# Designing a nanobody against an HdeA/HdeB family chaperone

The target is an HdeA/HdeB family chaperone from Aestuariivirga sp.

Target sequence: MTMQRTLAAAAISALAFAMPAAAETVDMATVKCAELETMKEDEVNFMFSWLLGYAGGQASDTTIDLGSMDSVGKSIGEYCAENPDVGLVSAVTYVLSE

Starting nanobody, numbered sequentially: QVQLVESGGGLVQTGDSLRLSCAASGRTSRLKAMGWFRQAPGKERELVAAINLNDGSTYYADFAKGRFTISRDNAKNMLYLRMSSLKPEDTAVYYCAASPLSNPRILGFFAAYWGQGTQVTVSS

Predicted complex (target, then binder):
């Protein structure tokens, strides 16, 4: 009376050994306002540096108004609180175009 | 539409405790996170502690862990910072801030409202 035992669980465990540093791409247009609620500070730092550079590139503008950053942050926070399903790229672009 | 007013700062000695208060008034129903920041002369403003006003979860800077406690009283629209074991390096202007987003870890990016600050000076 021998029951066949599946070793599939062992094979799955072996495959969990390493997460290679894979080259992964992310379409930033898919990141929604709601995702701000779960981001870490370093993720927000990276994302906003990228978004501001993107917007500057689209406008052929190499300048940054550091004096307005608190106001920009306030506007993005208020917009995203009301529009959780809107793409973050779209939200930032909208706020900066005002 | 929202005003934040800090109080409770002052001159204290190394090792003392101090409680800062922040009163929020106006359209406070949209506020989802609040926190404390500090700025010493010649330094950038830095997070001290933040709290999600709905679920009470907190986030502390490393220097504040074990010494500082953030709390809120939603019924009174009050935010508090209890600071203990104060050191001269804690000398700074302390600011109250509030955000319409609930994530306390990103309060500094999205704070819509700031107080005028209260001075804390810790002498040797």
């Amino acid at each position: 009376m021998t029951m066949q035992r599946t070793l599939a669980a062992a094979a799955i465990s072996a495959l969990a050994f390493a997460m290679p540093a894979a080259a992964e791409t992310v379409d930033m247009a898919t990141v929604k306002c709601a995702e701000l609620e779960t981001m870490k500070e370093d993720e927000v730092n990276f994302m906003f540096s990228w978004l501001l550079g993107y917007a500057g590139g689209q406008a052929s503008d190499t300048t940054i108004d550091l004096g307005s950053m608190d106001s920009v942050g306030k506007s993005i926070g208020e917009y995203c609180a009301e529009n959780p399903d809107v793409g973050l790229v779209s939200a930032v672009t909208y706020v900066l175009s005002e | 539409q929202v005003q934040l007013v800090e109080s409770g700062g002052g001159l204290v000695q190394t090792g003392d405790s101090l409680r800062l208060s922040c009163a929020a008034s106006g359209r406070t129903s949209r506020l989802k996170a609040m926190g404390w920041f500090r700025q010493a002369p010649g330094k950038e403003r830095e997070l001290v502690a933040a709290i999600n006003l709905n679920d009470g979860s907190t986030y502390y800077a490393d220097f504040a862990k074990g010494r500082f406690t953030i709390s809120r009283d939603n019924a009174k629209n009050m935010l508090y910072l209890r600071m203990s074991s104060l050191k001269p390096e804690d000398t700074a202007v302390y600011y109250c801030a509030a955000s319409p987003l609930s994530n306390p870890r990103i309060l500094g990016f999205f704070a819509a409202y700031w107080g005028q600050g209260t001075q804390v000076t810790v002498s040797s």

All structures and binding outcomes here are computed, and none is an experimental measurement.

## CDR3 and the target's helices

Trial 1 makes F110->N in the nanobody's CDR3, where the phenylalanine lies against target L36, V44, F48, G73, I76 and G77. Predicted affinity is lower, and the model cannot place the variant reliably. A small polar amide is probably a poor cover for this hydrophobic patch, so the starting design remains the incumbent.

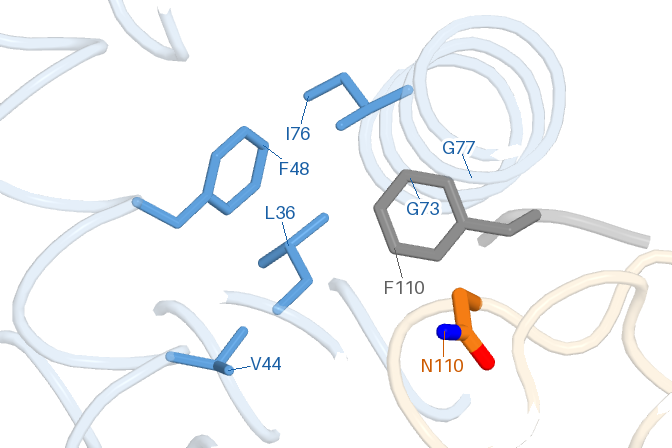
F110->N beside target L36, V44, F48 and I76, with the old side chain gray, the new one orange and target residues blue. Throughout, dashed lines are the polar contacts of just the one model drawn; the text counts only contacts that most of the models share.

Trial 2 pairs R105->H with A112->S. The arginine only grazes target M39 and E41, while the alanine rests on target K74. The pair comes out ahead in the prediction and is carried forward. H105 now meets target K40, and S112 keeps the K74 contact while hydrogen bonding to target E78, though binder L101 loses touch with target L36. The added hydroxyl may help, as may removing a positive charge near K40.

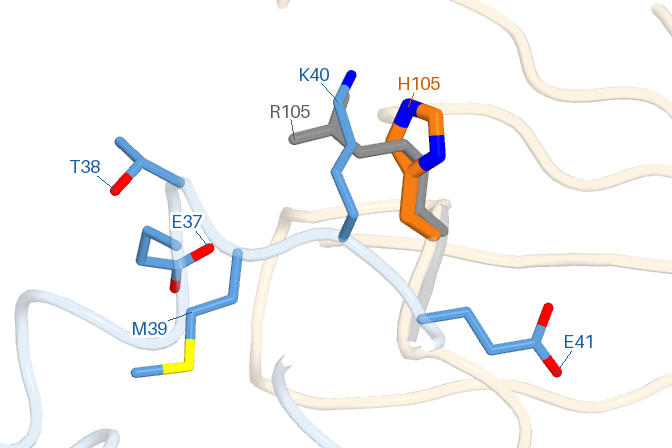
R105->H near target M39, K40 and E41.

Trial 3 combines S102->V and S112->L. These serines hydrogen bond to target E37 and E78 respectively, and S112 also touches target K74. Predicted binding is much weaker, with no dependable pose. Both substitutions put hydrocarbon beside a carboxylate, and either could be responsible.

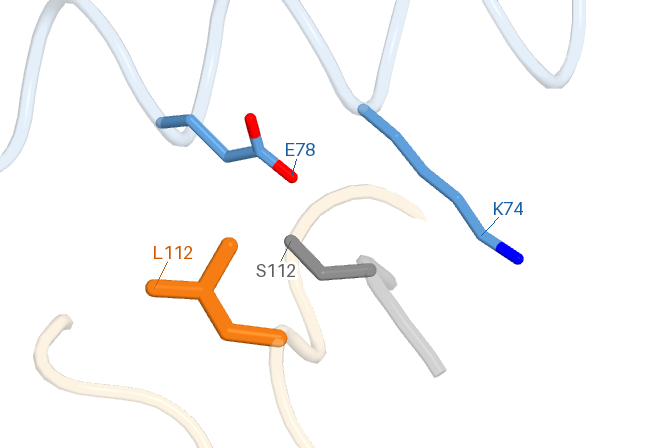
S112->L with target K74 and E78.

In trial 4, P100->N replaces a proline that sits against target E78 and A81. The variant underperforms badly in silico, and its placement is uncertain. Asparagine may suit this spot poorly or alter the loop's shape, but the contacts do not settle the cause.

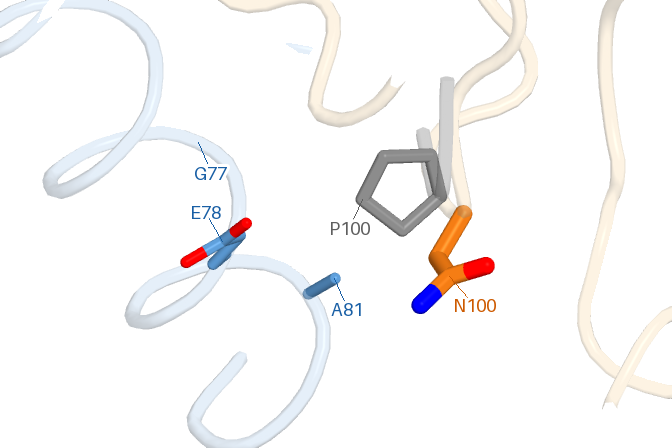
P100->N with target G77, E78 and A81.

## Aromatic residues and the rim around target E41

Trial 5 brings together Y59->F in CDR2, where the tyrosine hydrogen bonds to target E41, and F110->Y over the target's hydrophobic patch. The predicted effect is strongly negative, leaving no trustworthy complex. Burying a new hydroxyl at 110 is a plausible cost, though it cannot be separated from the change at 59.

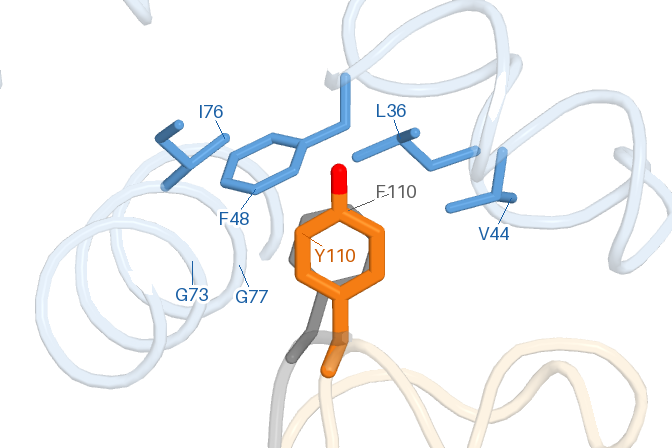
F110->Y among target L36, V44, F48 and I76.

Trial 6 tests S102->G with F109->I. The serine hydrogen bonds to target E37 through both backbone and side chain, and the phenylalanine lies along target E41, V44 and N45. Predicted affinity is essentially unchanged, so the incumbent stays. G102 keeps the backbone bond, and I109 touches E41 and V44 but not N45. Elsewhere, binder R30 gains a salt bridge to target E82, and binder Y59 loses its bond to E41. Gains and losses may simply cancel.

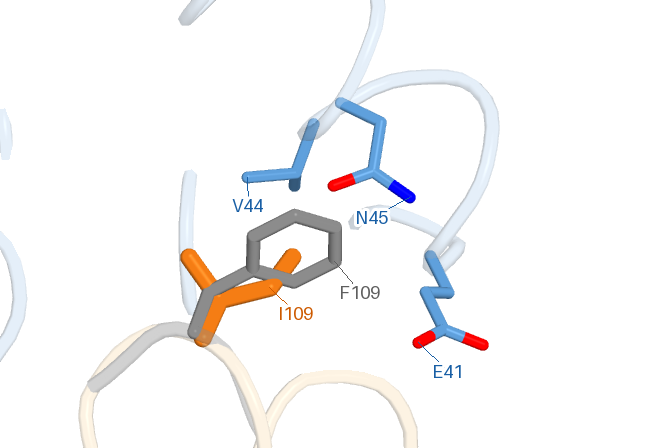
F109->I with target E41, V44 and N45.

## CDR3 along target L36 to K40

Trial 7 makes N103->Y. The asparagine hydrogen bonds to the backbone of target L36, E37 and M39, and its own backbone bonds to E37. The variant comes out far behind in the prediction and has no convincing pose. A compact amide can pair with closely spaced backbone groups in a way a bulky phenol probably cannot.

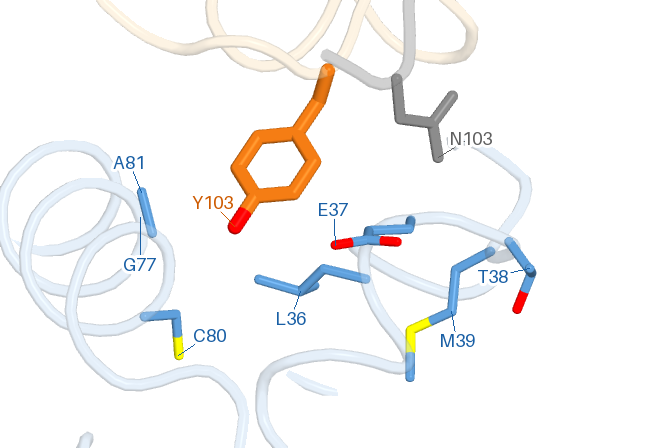
N103->Y beside target L36, E37 and M39.

Trial 8 introduces L101->D where the leucine nestles against target E37, G77 and A81. Predicted affinity is far lower, and the docking is unreliable. Aspartate gives up nonpolar contact and brings negative charge toward E37, both likely costs.

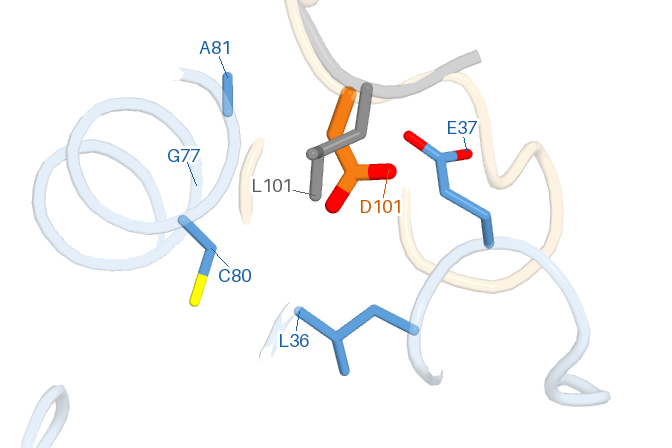
L101->D, laid onto the earlier design's pose, with target E37, G77 and A81.

With H105->W, trial 9 enlarges the ring that touches target K40. Predicted binding is much weaker, and the model settles on no firm arrangement. The indole may be too large here, although the histidine's modest contact hardly explains so large a drop.

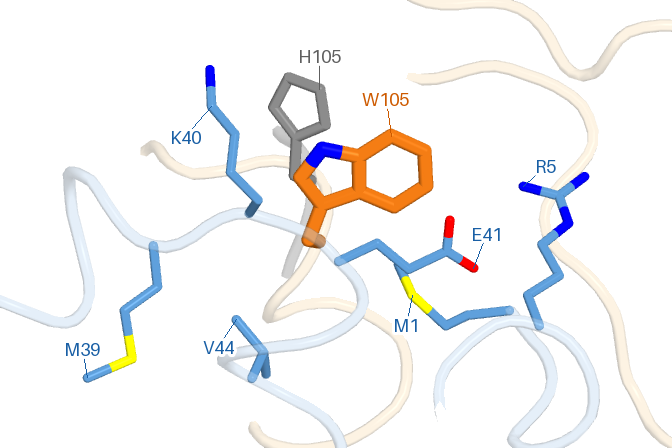
H105->W near target M39, K40, E41 and V44.

Trial 10 joins P100->S, at the contact with target E78 and A81, to F110->G, at the hydrophobic patch. The pair underperforms severely in silico and cannot be placed with confidence. Losing the whole ring at 110 could be enough, given trial 1, but serine's share is unknown.

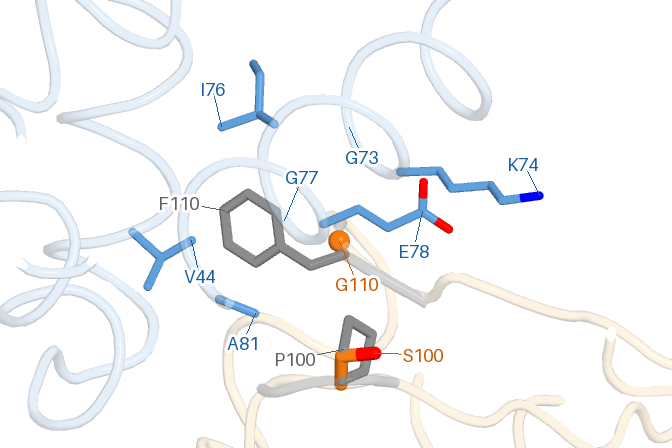
F110->G and P100->S with target V44, I76, G77, E78 and A81.

Trial 11 makes L101->K and I106->M. The leucine contacts target E37, G77 and A81, and the isoleucine contacts target L36 and V44. The predicted effect is heavily negative, with the pose in doubt. Like trial 8, this puts a charge at 101, suggesting that the site prefers hydrocarbon despite the nearby glutamate. The longer, more flexible methionine may also contribute.

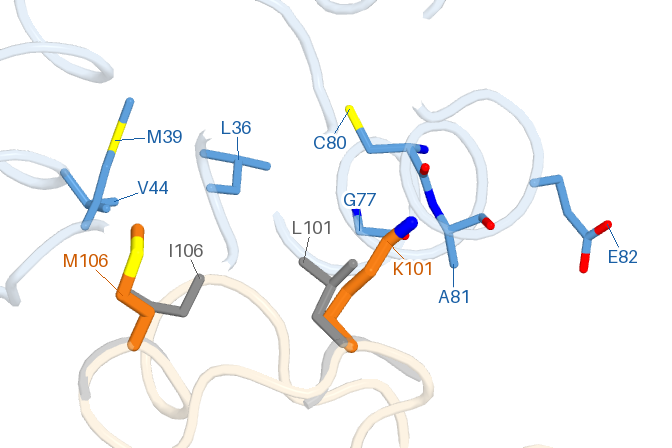
L101->K and I106->M, laid onto the earlier design's pose, with target L36, V44, G77 and A81.

Trial 12 makes S102->R alone, replacing the hydroxyl that bonds to target E37. Predicted affinity is higher, and this becomes the incumbent. R102 keeps the backbone hydrogen bond and lies against E37, while binder S112 gains contact with target E78. A long, positive side chain plausibly suits this acidic neighborhood, although this model shows no salt bridge from it.

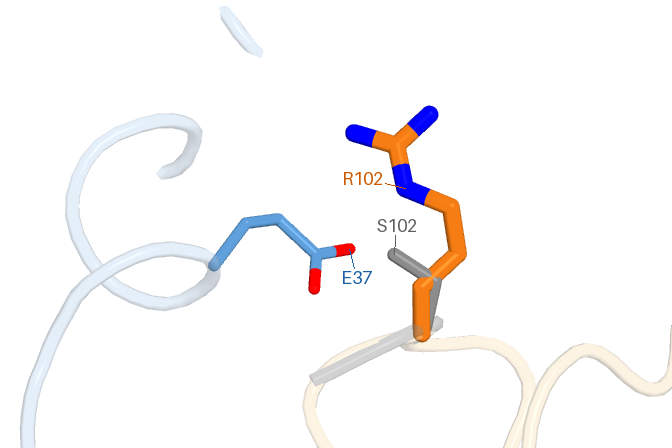
S102->R with target E37.

## The hydrophobic patch and its polar borders

Trial 13 couples I106->L with Y113->R. The isoleucine touches target L36 and V44, whereas the tyrosine now only brushes target K74 and E78. The design falls far behind in the prediction, without a credible pose. Leucine branches farther from the backbone and may fit poorly, or arginine may be unwelcome near K74.

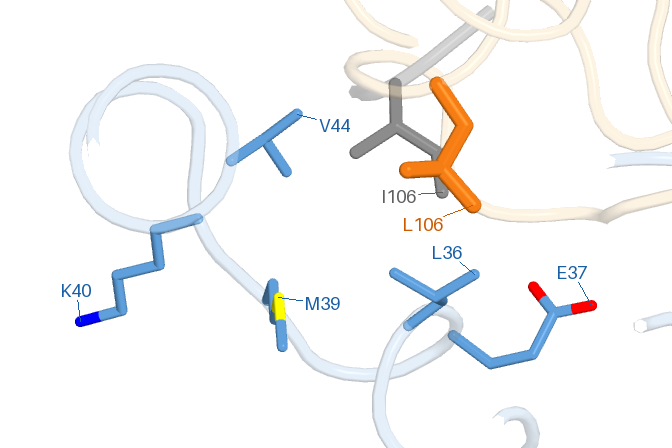
I106->L near target L36, M39 and V44.

Trial 14 makes N103->D, at the bonds to the backbone of target L36, E37 and M39, and S112->T, where the serine hydrogen bonds to target K74 and E78. Predicted binding is far weaker, and the placement is unresolved. Aspartate has asparagine's shape but cannot donate hydrogen bonds to backbone carbonyls, a likely problem. Threonine's extra methyl could also crowd its site.

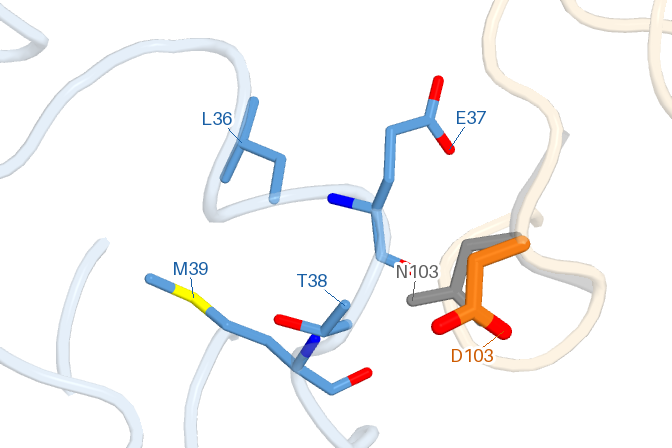
N103->D, laid onto the earlier design's pose, with target L36, E37, T38 and M39.

Trial 15 revisits I106->L and F110->Y together, changing two residues that both contact target L36 and V44. Predicted affinity is much lower, with no reliable model of the complex. Each substitution has now accompanied a large loss with a different partner. That suggests a patch sensitive to shape and polarity, though neither is tested alone.

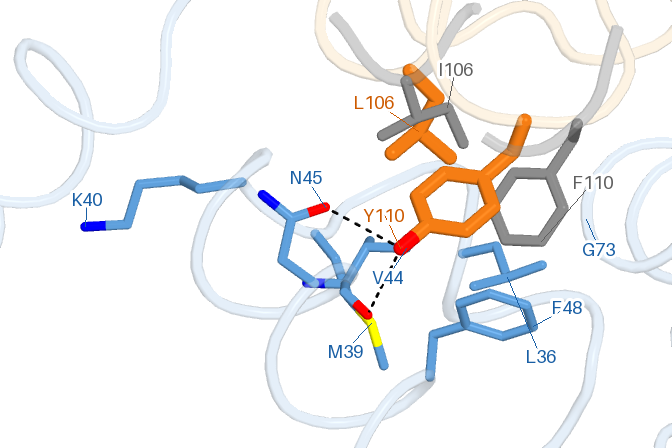
F110->Y and I106->L with target L36, V44, F48 and G73.

Trial 16 combines P100->Q with F109->Y. The proline touches target E78 and A81, and the phenylalanine touches target E41, V44 and N45. This pair outperforms the incumbent in silico and replaces it. Y109 trades E41 for target F48, keeps V44 and N45, and adds a hydrogen bond to N45. Q100 retains only E78, and binder S112 stops resting against target K74 while keeping its backbone bond there. The tyrosine's bond is an attractive explanation, but glutamine may contribute too. Proline is evidently replaceable in this setting, despite trial 4.

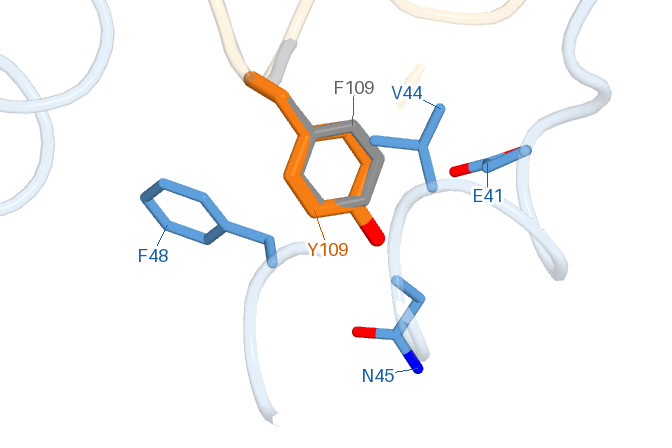
F109->Y with target E41, V44, N45 and F48.

Trial 17 makes R102->T and S112->G. The arginine's backbone bonds to target E37, and the serine bonds to target K74 and E78. The predicted effect is strongly negative. T102 keeps the backbone bond and adds a side-chain bond to E37, but G112 loses its bonds and scarcely reaches K74. Binder H105 gains contact with target E41 as binder Y59 loses its bond there. Since position 102 has accommodated serine and glycine, the loss at 112 seems the likelier cause, though removing arginine may add to it.

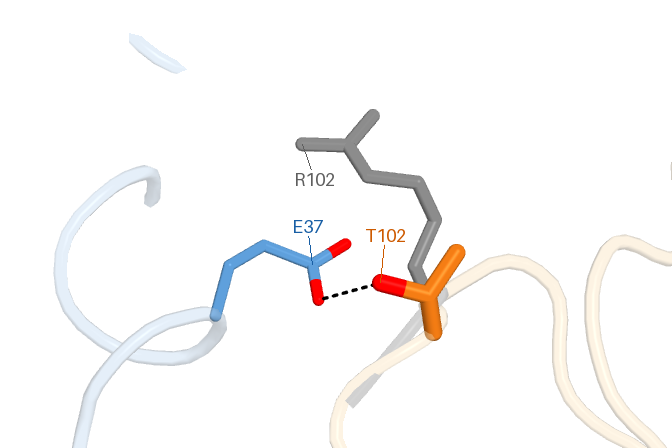
R102->T with target E37.

Trial 18 pairs F110->G, at the hydrophobic patch, with S112->D, at the bonds to target K74 and E78. The variant comes out far behind in the prediction, and its pose is not dependable. It strips away the ring and sets a carboxylate beside E78, either of which could be costly.

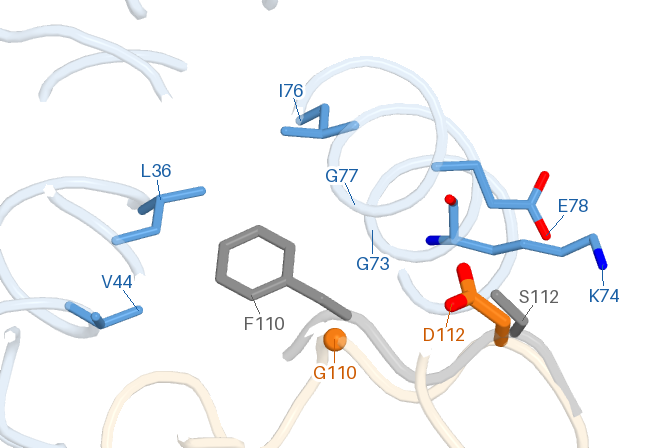
F110->G and S112->D, laid onto the earlier design's pose, with target L36, V44, K74, I76 and E78.

Trial 19 makes Y59->V and I106->V. The tyrosine hydrogen bonds to target E41, and the isoleucine touches target L36 and V44. Predicted binding is stronger, and both substitutions are kept. V59 only skims E41, and V106 touches just V44, so their own contacts do not explain the gain. Valine preserves isoleucine's branching near the backbone, unlike leucine or methionine, and may let the loop settle. In this model, binder H105 hydrogen bonds to E41 and binder R102 forms a salt bridge with target E37.

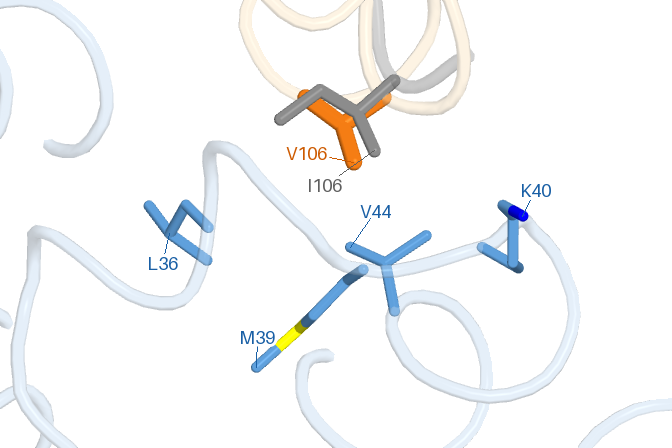
I106->V near target L36, M39 and V44.

## The complex as a whole

The trial 19 design is the best overall, carrying Y59->V, P100->Q, S102->R, R105->H, I106->V, F109->Y and A112->S. It comes out far ahead of the start in the prediction, with a confidently modelled interface.

Final nanobody: QVQLVESGGGLVQTGDSLRLSCAASGRTSRLKAMGWFRQAPGKERELVAAINLNDGSTVYADFAKGRFTISRDNAKNMLYLRMSSLKPEDTAVYYCAASQLRNPHVLGYFASYWGQGTQVTVSS

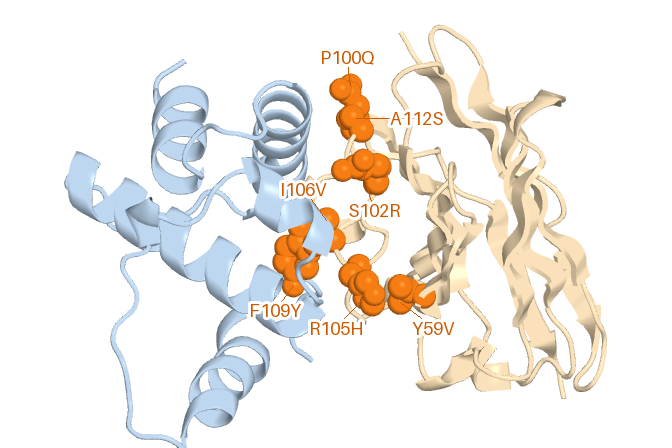
The final complex, with the target pale blue, the binder pale orange and side chains that differ from the start as orange spheres.

## What this target wants

The predictions favor a CDR3 with a hydrophobic center. Binder F110 covers the patch around target L36, V44, F48 and I76, flanked by leucine at 101 and a compact branched residue, valine or isoleucine, at 106. Tyrosine at 109 adds nonpolar contact and a hydrogen bond to target N45.

Around that center, they favor specific polar partners: asparagine at 103 for the target backbone, arginine at 102 for target E37, histidine at 105 for target K40 and E41, and serine at 112 for target K74 and E78. Framework R45, never varied, forms a salt bridge with target D70. Glutamine at 100 and valine at 59 are supported only as members of pairs.

The clearest things to avoid, by prediction, are asparagine at 100 or 110, aspartate at 101, and large aromatics at 103 or 105. Paired trials also caution against glycine or tyrosine at 110, lysine at 101, aspartate at 103, leucine or methionine at 106, and replacing serine at 112 with anything larger or with glycine.